Biochemist: This site on the ATP synthase delta subunit from Bacteroidales sets greasy aromatic rings among charged side chains on a mostly helical surface. How does a 69-residue minibinder cover the rings while keeping the charges paired or in water?

The target, possibly one domain of the subunit, is: MSEGVIPGRYATALYKYVSDKGLSSKLYTIAKEVERAYASTSELRKTLINPVVSVSDKISIMNAIVGKETDKHYQTFVKFVIESKREEYLREIFLKYSQLYRKKNNISLVEVTTAVELDDKTLEKITSLISQKVTGEVEAIYKVDPTIIGGFIIKIDSQQLDSSIDRELKNMRLKLVNSSKV

The starting binder is: MSKKSKTKKKKKERKKRIKKELKKMKKLYNNGKEKEALKLAKKIAKRIAEDEDFDEKSAYYLAQAIQIA

Co-folded model of the target and the binder:
Amino acid sequence: MSEGVIPGRYATALYKYVSDKGLSSKLYTIAKEVERAYASTSELRKTLINPVVSVSDKISIMNAIVGKETDKHYQTFVKFVIESKREEYLREIFLKYSQLYRKKNNISLVEVTTAVELDDKTLEKITSLISQKVTGEVEAIYKVDPTIIGGFIIKIDSQQLDSSIDRELKNMRLKLVNSSKV
Amino acid sequence: MSKKSKTKKKKKERKKRIKKELKKMKKLYNNGKEKEALKLAKKIAKRIAEDEDFDEKSAYYLAQAIQIA
């Protein structure tokens, strides 16, 4: 059995569980909060896999990171996973859930990483250009990483990936280079 | 009996067994034996998640196990 498929299976089950209750969108909001917590706090993963930390404390931690967005279905799922000793998969489960949700709802995710901070106009142009080329909603993540080579990384997670999308990515890189010089 | 027919029969038998265990789990829960139902739910969930024949029905069964918790 490949360990790589297990988080996706839990994510699929979570999607079915909450979709039957009309809560798939709410769980998407929660899943994004979970990922923000993992990304901003390196100690979160370490604490959750630490066997000295009690099941009750692990559950409390997972509820705290989503704050006001918490929901009894999220709480039930997280408790189930931790009590099944599968908490090491929690981050990937929620990443896979977010991917599944975007697939089911025709949402395209655009990740832009640049070596230097872009102005708001340039960021808005990126989102607008992609929105013109895909159907459905476009969500954007922007970050600055001074260590990257080549100045720009643009990644698109979309079911509408084809050669026209690839051409638009090339065009956006040219526009980004021209805009960053001004 | 062909290889394809034998494989299909084995898949049916595994799904039938999972369905039977889920019924037992629900019976335990309905009879107020929540600890026993939860223990069985965790066991069934691990079996479903690790089944080489995971499909759409498997995802539904795993969701049912989660719901009991």

Structural biologist: That is the difficulty. The target's Tyr10, Tyr17, Phe77 and Phe80 offer nonpolar surface, with Arg9, Lys16, Glu83 and Arg86 nearby. The binder faces them with its second and third helices and adjoining loops. Every structure and outcome here is a computer prediction, with no laboratory measurement behind it.

Biochemist: Compare each mutant with the best design so far, the parent sequence. What does A59Y+L62G do in the binder's third helix?

Structural biologist: It is expected to reduce affinity. In the parent, Ala59 rests against the target's Thr12 and Lys16, and Leu62 against its Tyr10 and Ala13. The mutant cannot be placed reliably, so its contacts are unknown. Tyrosine may crowd the site, while glycine removes packing and tends to loosen a helix. Either could be responsible.

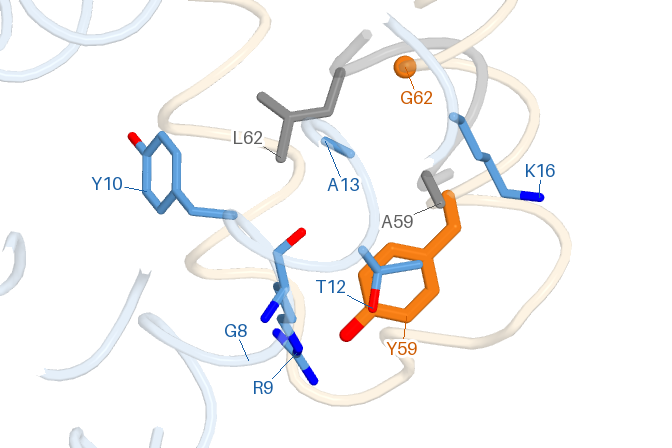
A59Y+L62G overlaid on the parent pose near Tyr10, Thr12, Ala13 and Lys16, with old side chains gray, new ones orange and target residues blue. Only one of the repeated predictions is pictured each time, with dashes for its possible hydrogen bonds; a bond that most other predictions lack is treated as absent in the text.

Biochemist: And L38F, in the second helix?

Structural biologist: The modelled interface is essentially unchanged, so the parent stays. Leu38 only grazes the target's Glu83, whereas phenylalanine packs against it. Meanwhile the binder's Lys42 loses its salt bridge to that glutamate, so gain and loss may cancel.

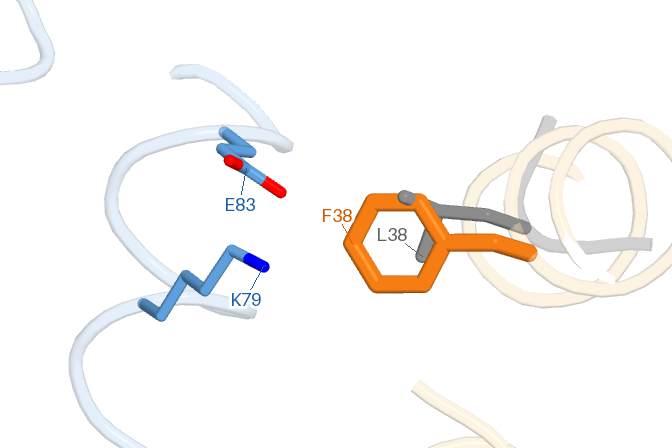
L38F beside the target's Lys79 and Glu83.

Biochemist: What about A45I+I66Y, one mutation in each of those helices?

Structural biologist: The modelled interaction gets weaker. The parent's Ala45 lies against the target's Phe80, and Ile66 nestles among Tyr17, Phe77 and Phe80. Both replacements add bulk around the same ring and might overfill the space, but there is no dependable pose to show it.

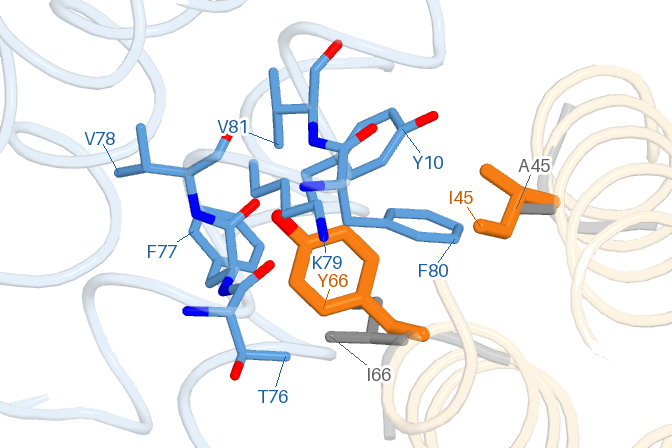
A45I+I66Y superimposed on the parent pose, with the target's Tyr10, Phe77 and Phe80.

Biochemist: Suppose the mutation is I66P, on its own.

Structural biologist: The modelled interface deteriorates, and the binder's position becomes uncertain. Proline lacks the backbone NH that a helix uses for hydrogen bonding. It probably disturbs the third helix, besides giving up isoleucine's reach into the target's aromatic cluster.

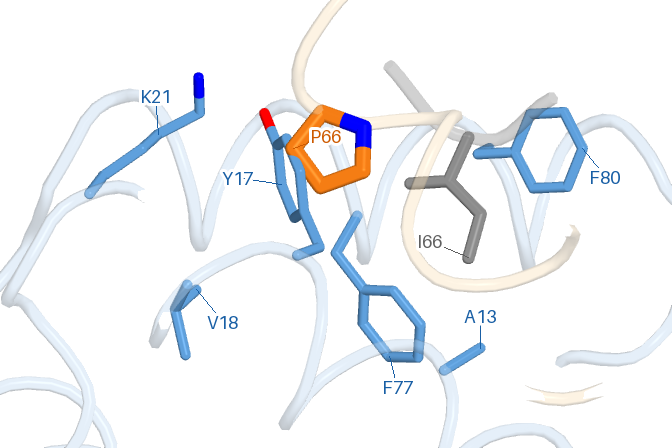
I66P laid over the parent pose near the target's Tyr17, Phe77 and Phe80.

Biochemist: How does K42E+A59S fare?

Structural biologist: Predicted affinity stays about level, and the parent is retained. Glu42, on the second helix, still lies against the target's Glu83, but like charges replace the salt bridge. Ser59 keeps contact with Lys16 and loses Thr12, while the binder's Ile66 picks up Ala13. The bridge appears dispensable here, and serine may be small enough to stand in for alanine.

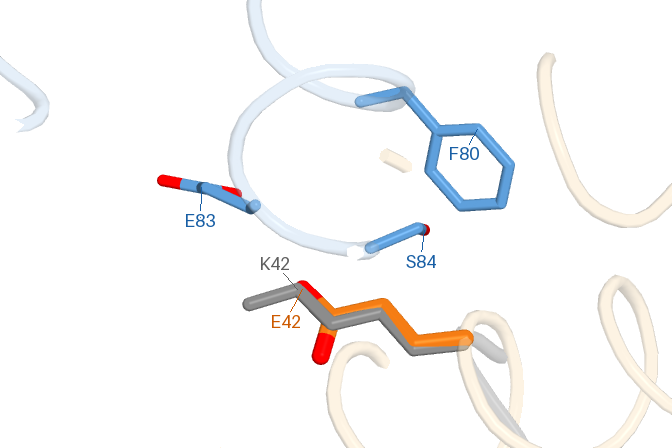
K42E with the target's Phe80, Glu83 and Ser84.

Biochemist: What happens with L38F+E56D?

Structural biologist: This pair is expected to enhance affinity, and it becomes the parent sequence. Phe38 now packs against both Phe80 and Glu83 of the target. In the third helix, the shorter Asp56 hardly reaches Lys16, giving up the salt bridge that Glu56 makes. Since L38F alone is neutral, E56D seems to matter, at least alongside it. Perhaps it lets the binder settle differently, as a lost bridge hardly explains a gain.

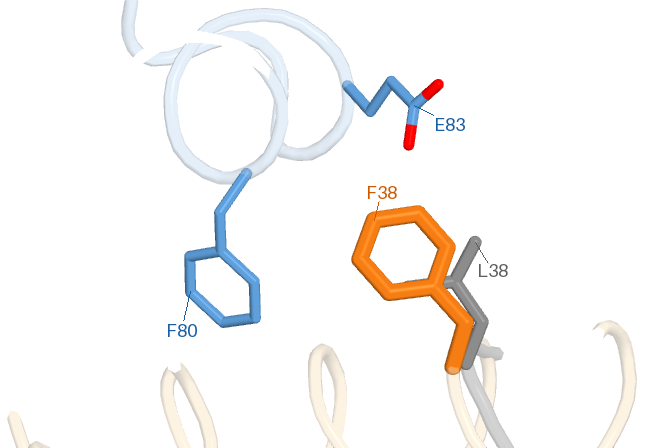
L38F next to the target's Phe80 and Glu83.

Biochemist: From that parent, what does D51E+L62K give?

Structural biologist: A much weaker modelled interaction, with no trustworthy pose. Asp51, in the loop between the helices, has a backbone hydrogen bond to the target's Arg9, which glutamate could in principle preserve. Lysine at 62 brings a charge to where leucine covers Tyr10 and Ala13. Burying it would be costly, though the two mutations are not separated.

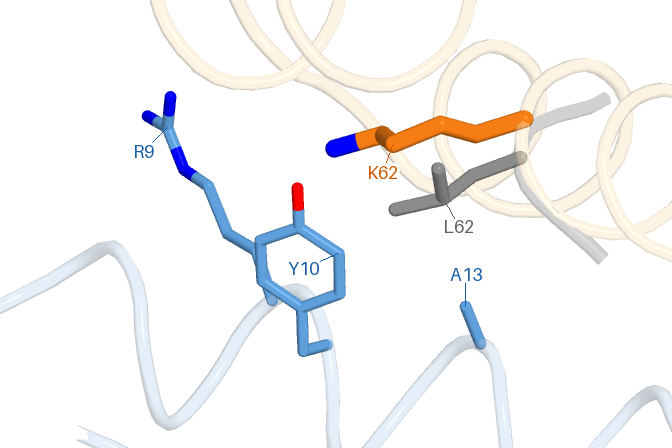
L62K overlaid on the parent pose, facing the target's Arg9, Tyr10 and Ala13.

Biochemist: And A59V+A69L, which reaches the binder's tail?

Structural biologist: The modelled interface deteriorates sharply. These alanines start out against the target, Ala59 at Thr12 and Lys16, and Ala69 at Phe80. Valine branches close to the backbone and may not fit where alanine and serine do, and leucine adds bulk too. With the placement in doubt, neither can be singled out.

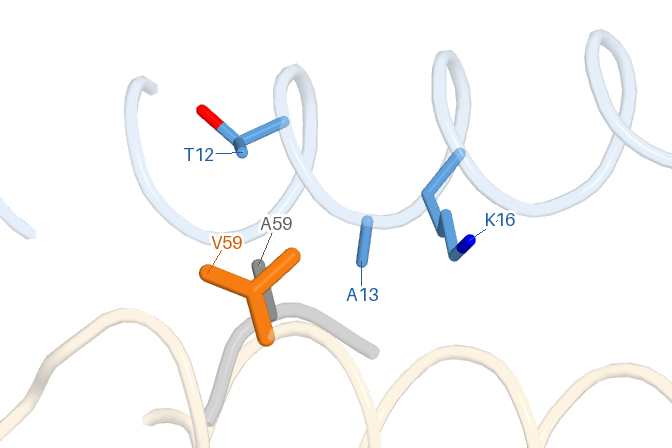
A59V among the target's Thr12, Ala13 and Lys16.

Biochemist: What is the outcome for F54M+I66T?

Structural biologist: Affinity is expected to fall steeply, and the pose is unreliable. In the parent, the loop residue Phe54 lies against the target's Arg9. Methionine swaps that flat ring for a flexible chain. Threonine keeps isoleucine's branching but is shorter and offers a hydroxyl to the aromatic cluster, so both changes could erode packing.

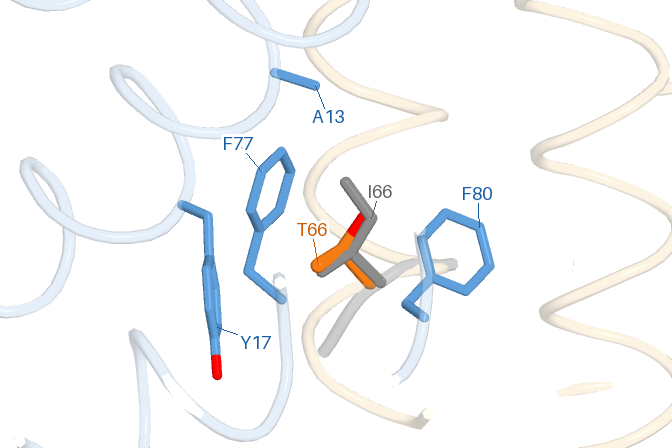
I66T with the target's Ala13, Tyr17, Phe77 and Phe80.

Biochemist: Does A41T, in the second helix, change anything?

Structural biologist: It is expected to reduce affinity. Ala41 only brushes the target's Phe80, so little contact is at stake, yet the mutant has no well-defined placement. Threonine's branch may crowd that spot or suit the helix less well. The contacts do not settle it.

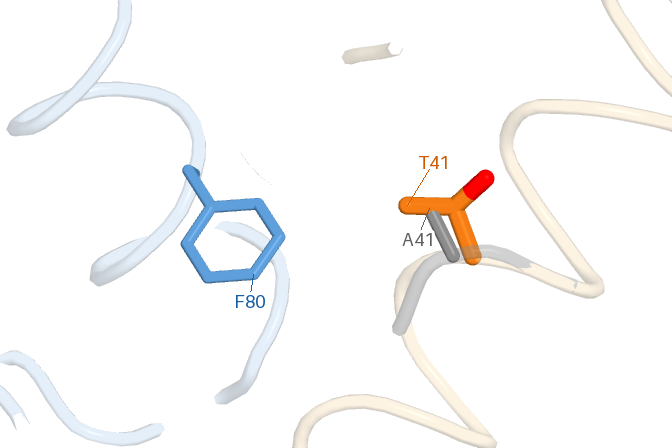
A41T near the target's Phe80.

Biochemist: What about Q67N, toward the end of the third helix?

Structural biologist: The modelled interaction gets weaker. Asparagine keeps glutamine's packing against the target's Tyr17 and even adds a hydrogen bond to Lys21, but the binder's Ala63 loses touch with Ala13. An exposed hydrogen bond competes with water and may not repay the lost packing.

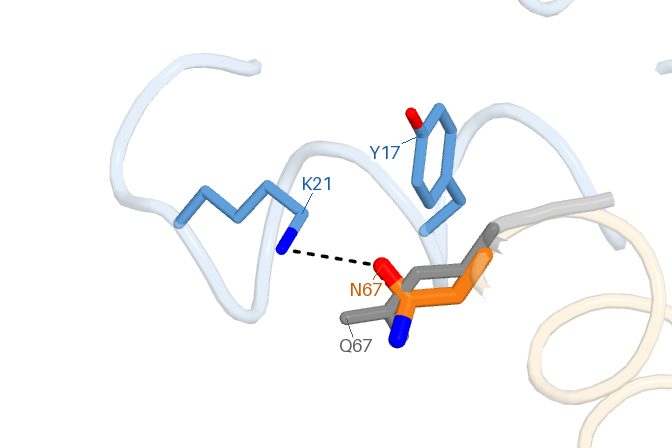
Q67N beside the target's Tyr17 and Lys21.

Biochemist: How does D56T+A59D compare?

Structural biologist: It is expected to reduce affinity greatly, and no convincing pose emerges. Asp56 has only a glancing contact with the target's Lys16, whereas Ala59 sits close against that helix. Aspartate at 59 might seem a partner for the lysine, but it could have to shed water in a tight space. Threonine at 56 may share the blame.

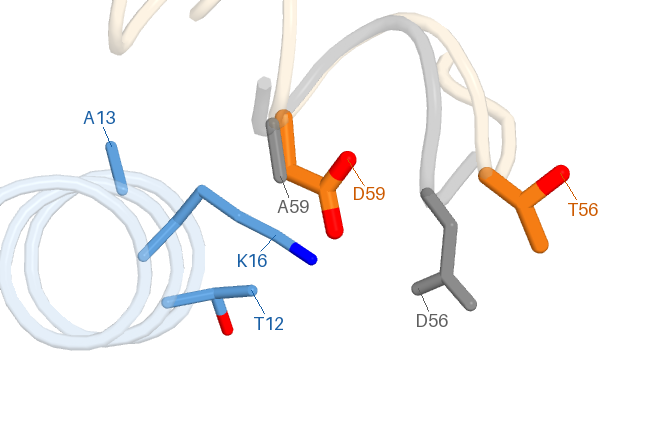
D56T+A59D with the target's Thr12, Ala13 and Lys16.

Biochemist: And A41V+D56E, which restores the original glutamate?

Structural biologist: The modelled interface deteriorates. Glutamate has the length to reach the target's Lys16 again, but the pose is too uncertain to say that it does. Valine, like threonine, puts a branched side chain where Ala41 skims Phe80. That branch, the reversal of E56D, or both could account for the result.

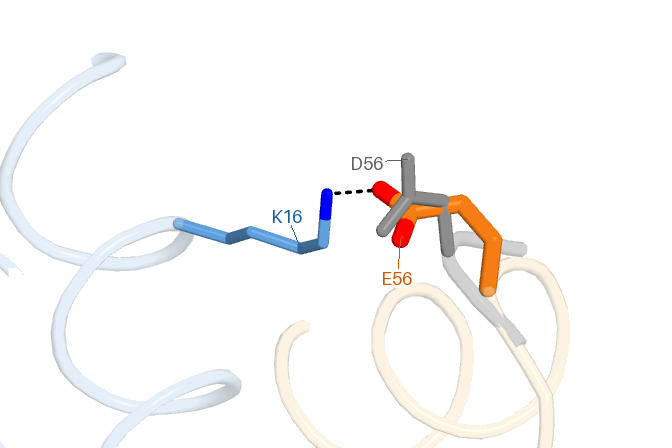
D56E near the target's Lys16.

Biochemist: What does I66R do?

Structural biologist: The modelled interaction becomes far weaker, without a credible placement. Arginine can stack on aromatic rings, but here a long, charged chain replaces a compact hydrocarbon among the target's Tyr17, Phe77 and Phe80. Together with the proline result, that suggests the spot needs a nonpolar residue of the right shape on an intact helix.

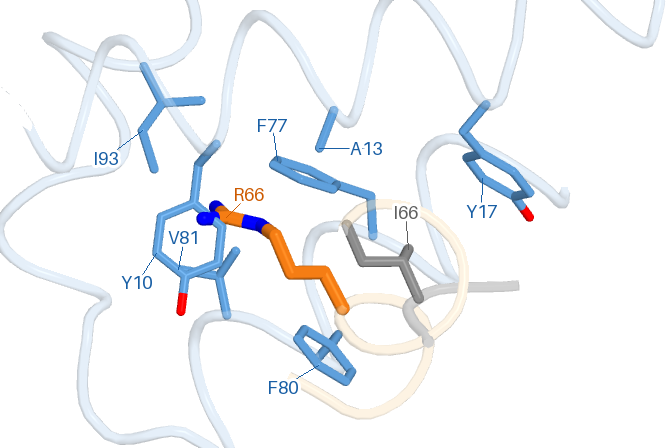
I66R superimposed on the parent pose amid the target's Tyr17, Phe77 and Phe80.

Biochemist: And F54D, in the connecting loop?

Structural biologist: A large drop in affinity is predicted, and the binding arrangement is unresolved. Aspartate complements the charge of the target's Arg9, but removes the ring that packs against it. Arginine's flat head and hydrocarbon stem make a good surface for a ring, and that packing seems worth more here than an opposite charge.

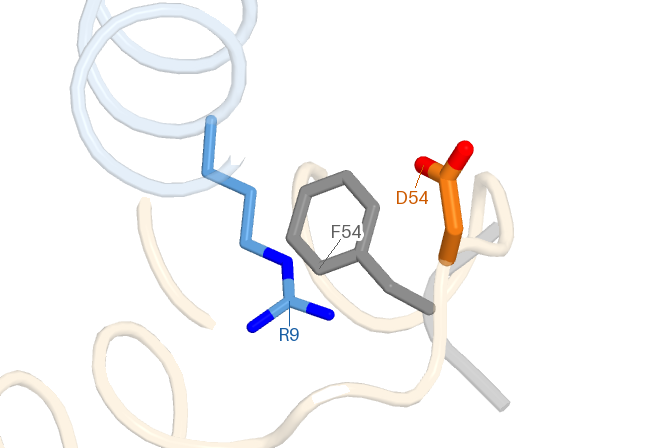
F54D beside the target's Arg9.

Biochemist: What comes of A49L, in the second helix?

Structural biologist: The modelled interface improves greatly, making this the new parent sequence. Leucine keeps alanine's backbone hydrogen bond to the target's Arg9 and its contact with Tyr10, and now packs against Arg9 as well. The binder's Ile48 gains a backbone hydrogen bond to Arg9 and Phe54 reaches Thr12, although Lys42 no longer packs against Glu83. Leucine probably fills spare room and steadies this end of the interface.

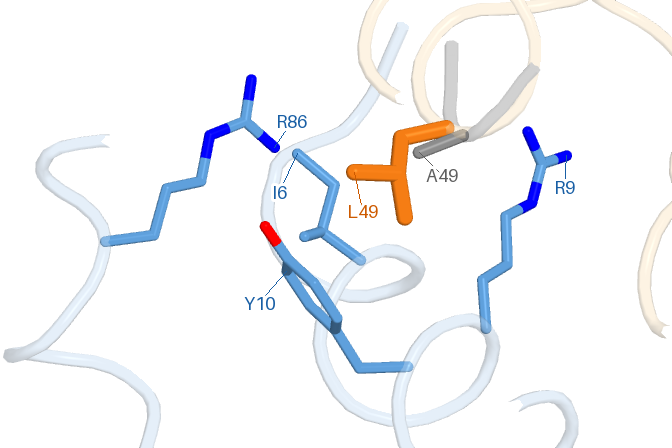
A49L with the target's Ile6, Arg9, Tyr10 and Arg86.

Biochemist: On that background, what about Y60E+A69E?

Structural biologist: The modelled interaction gets stronger, and both mutations pass into the parent sequence. Tyr60, on the third helix, only skims the target's Lys16 and Asp20, and Glu60 just grazes Lys16. Glu69 gives up alanine's contact with Phe80 and sits near the like-charged Glu83. The binder's Lys42 packs against Glu83 again and forms a salt bridge with it, while Phe38 loses Phe80 and Glu83. These mixed changes do not clearly explain the gain, and neither mutation can take the credit alone.

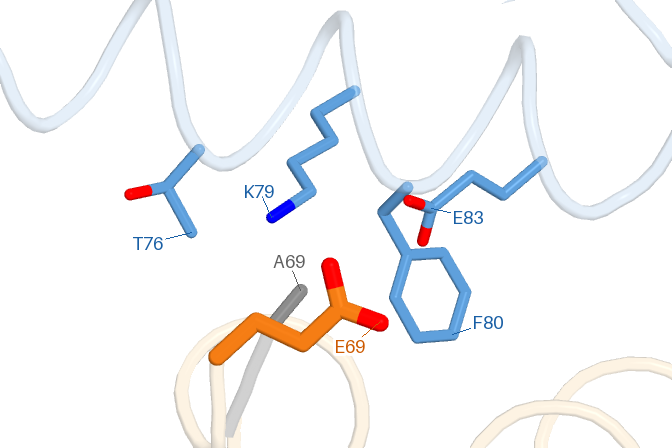
A69E near the target's Lys79, Phe80 and Glu83.

Biochemist: How does L49W+E60N turn out?

Structural biologist: It is expected to reduce affinity severely, with no secure pose. Tryptophan may be too large for the space that leucine fills against the target's Arg9 and Tyr10. Asparagine removes a charge that lies only loosely near Lys16, but its effect cannot be separated out.

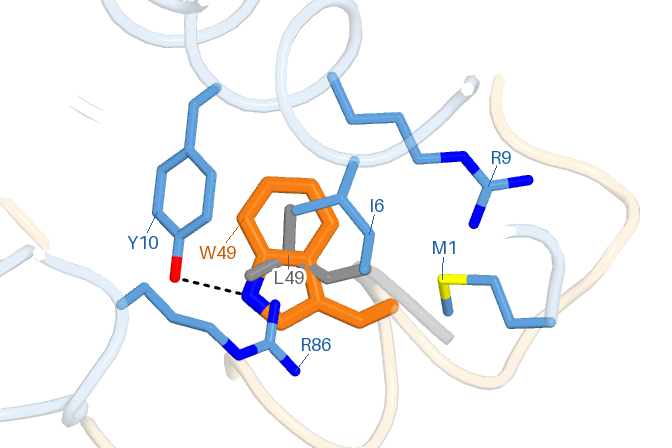
L49W with the target's Ile6, Arg9, Tyr10 and Arg86.

Biochemist: Which design comes out best overall?

Structural biologist: The one carrying L38F+A49L+E56D+Y60E+A69E. Its modelled interaction is far stronger than that of the starting binder, and its interface is predicted with confidence.

Its sequence is: MSKKSKTKKKKKERKKRIKKELKKMKKLYNNGKEKEAFKLAKKIAKRILEDEDFDDKSAEYLAQAIQIE

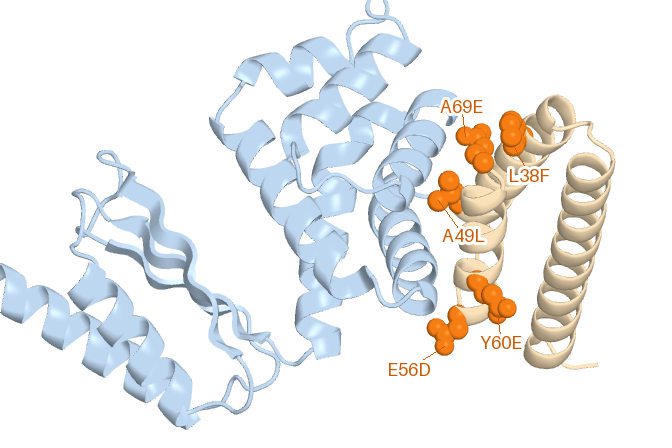
The final complex, with the target pale blue, the binder pale orange and side chains that differ from the start as orange spheres.

Biochemist: So what does this target want from a binder?

Structural biologist: The predictions favor well-fitted nonpolar packing in two areas. Around the target's Arg9, they favor leucine at binder position 49, also touching Tyr10, and an aromatic ring at 54. Backbone hydrogen bonds from Leu49 and Asp51 hold that arginine, and Glu50 pairs with Arg86. At the target's Tyr17, Phe77 and Phe80, they favor isoleucine at 66, with Gln67 against Tyr17.

Small side chains appear to suit the close approaches: the binder's Ala41 and Ala45 against Phe80, Ala59 against Thr12, and Ala63 against Lys16 and Tyr17. Leu62 covers the target's Ala13. Charge is accommodated at binder positions 56, 60 and 69, and the salt bridges from 42 and 56 look negotiable.

The predictions argue against branching at 41, proline or arginine at 66, aspartate at 54 and asparagine at 67. Less certainly, since these come from paired mutations, they disfavor bulk at 45 and 59, charge at 59 or 62, glycine at 62 and a residue as large as tryptophan at 49.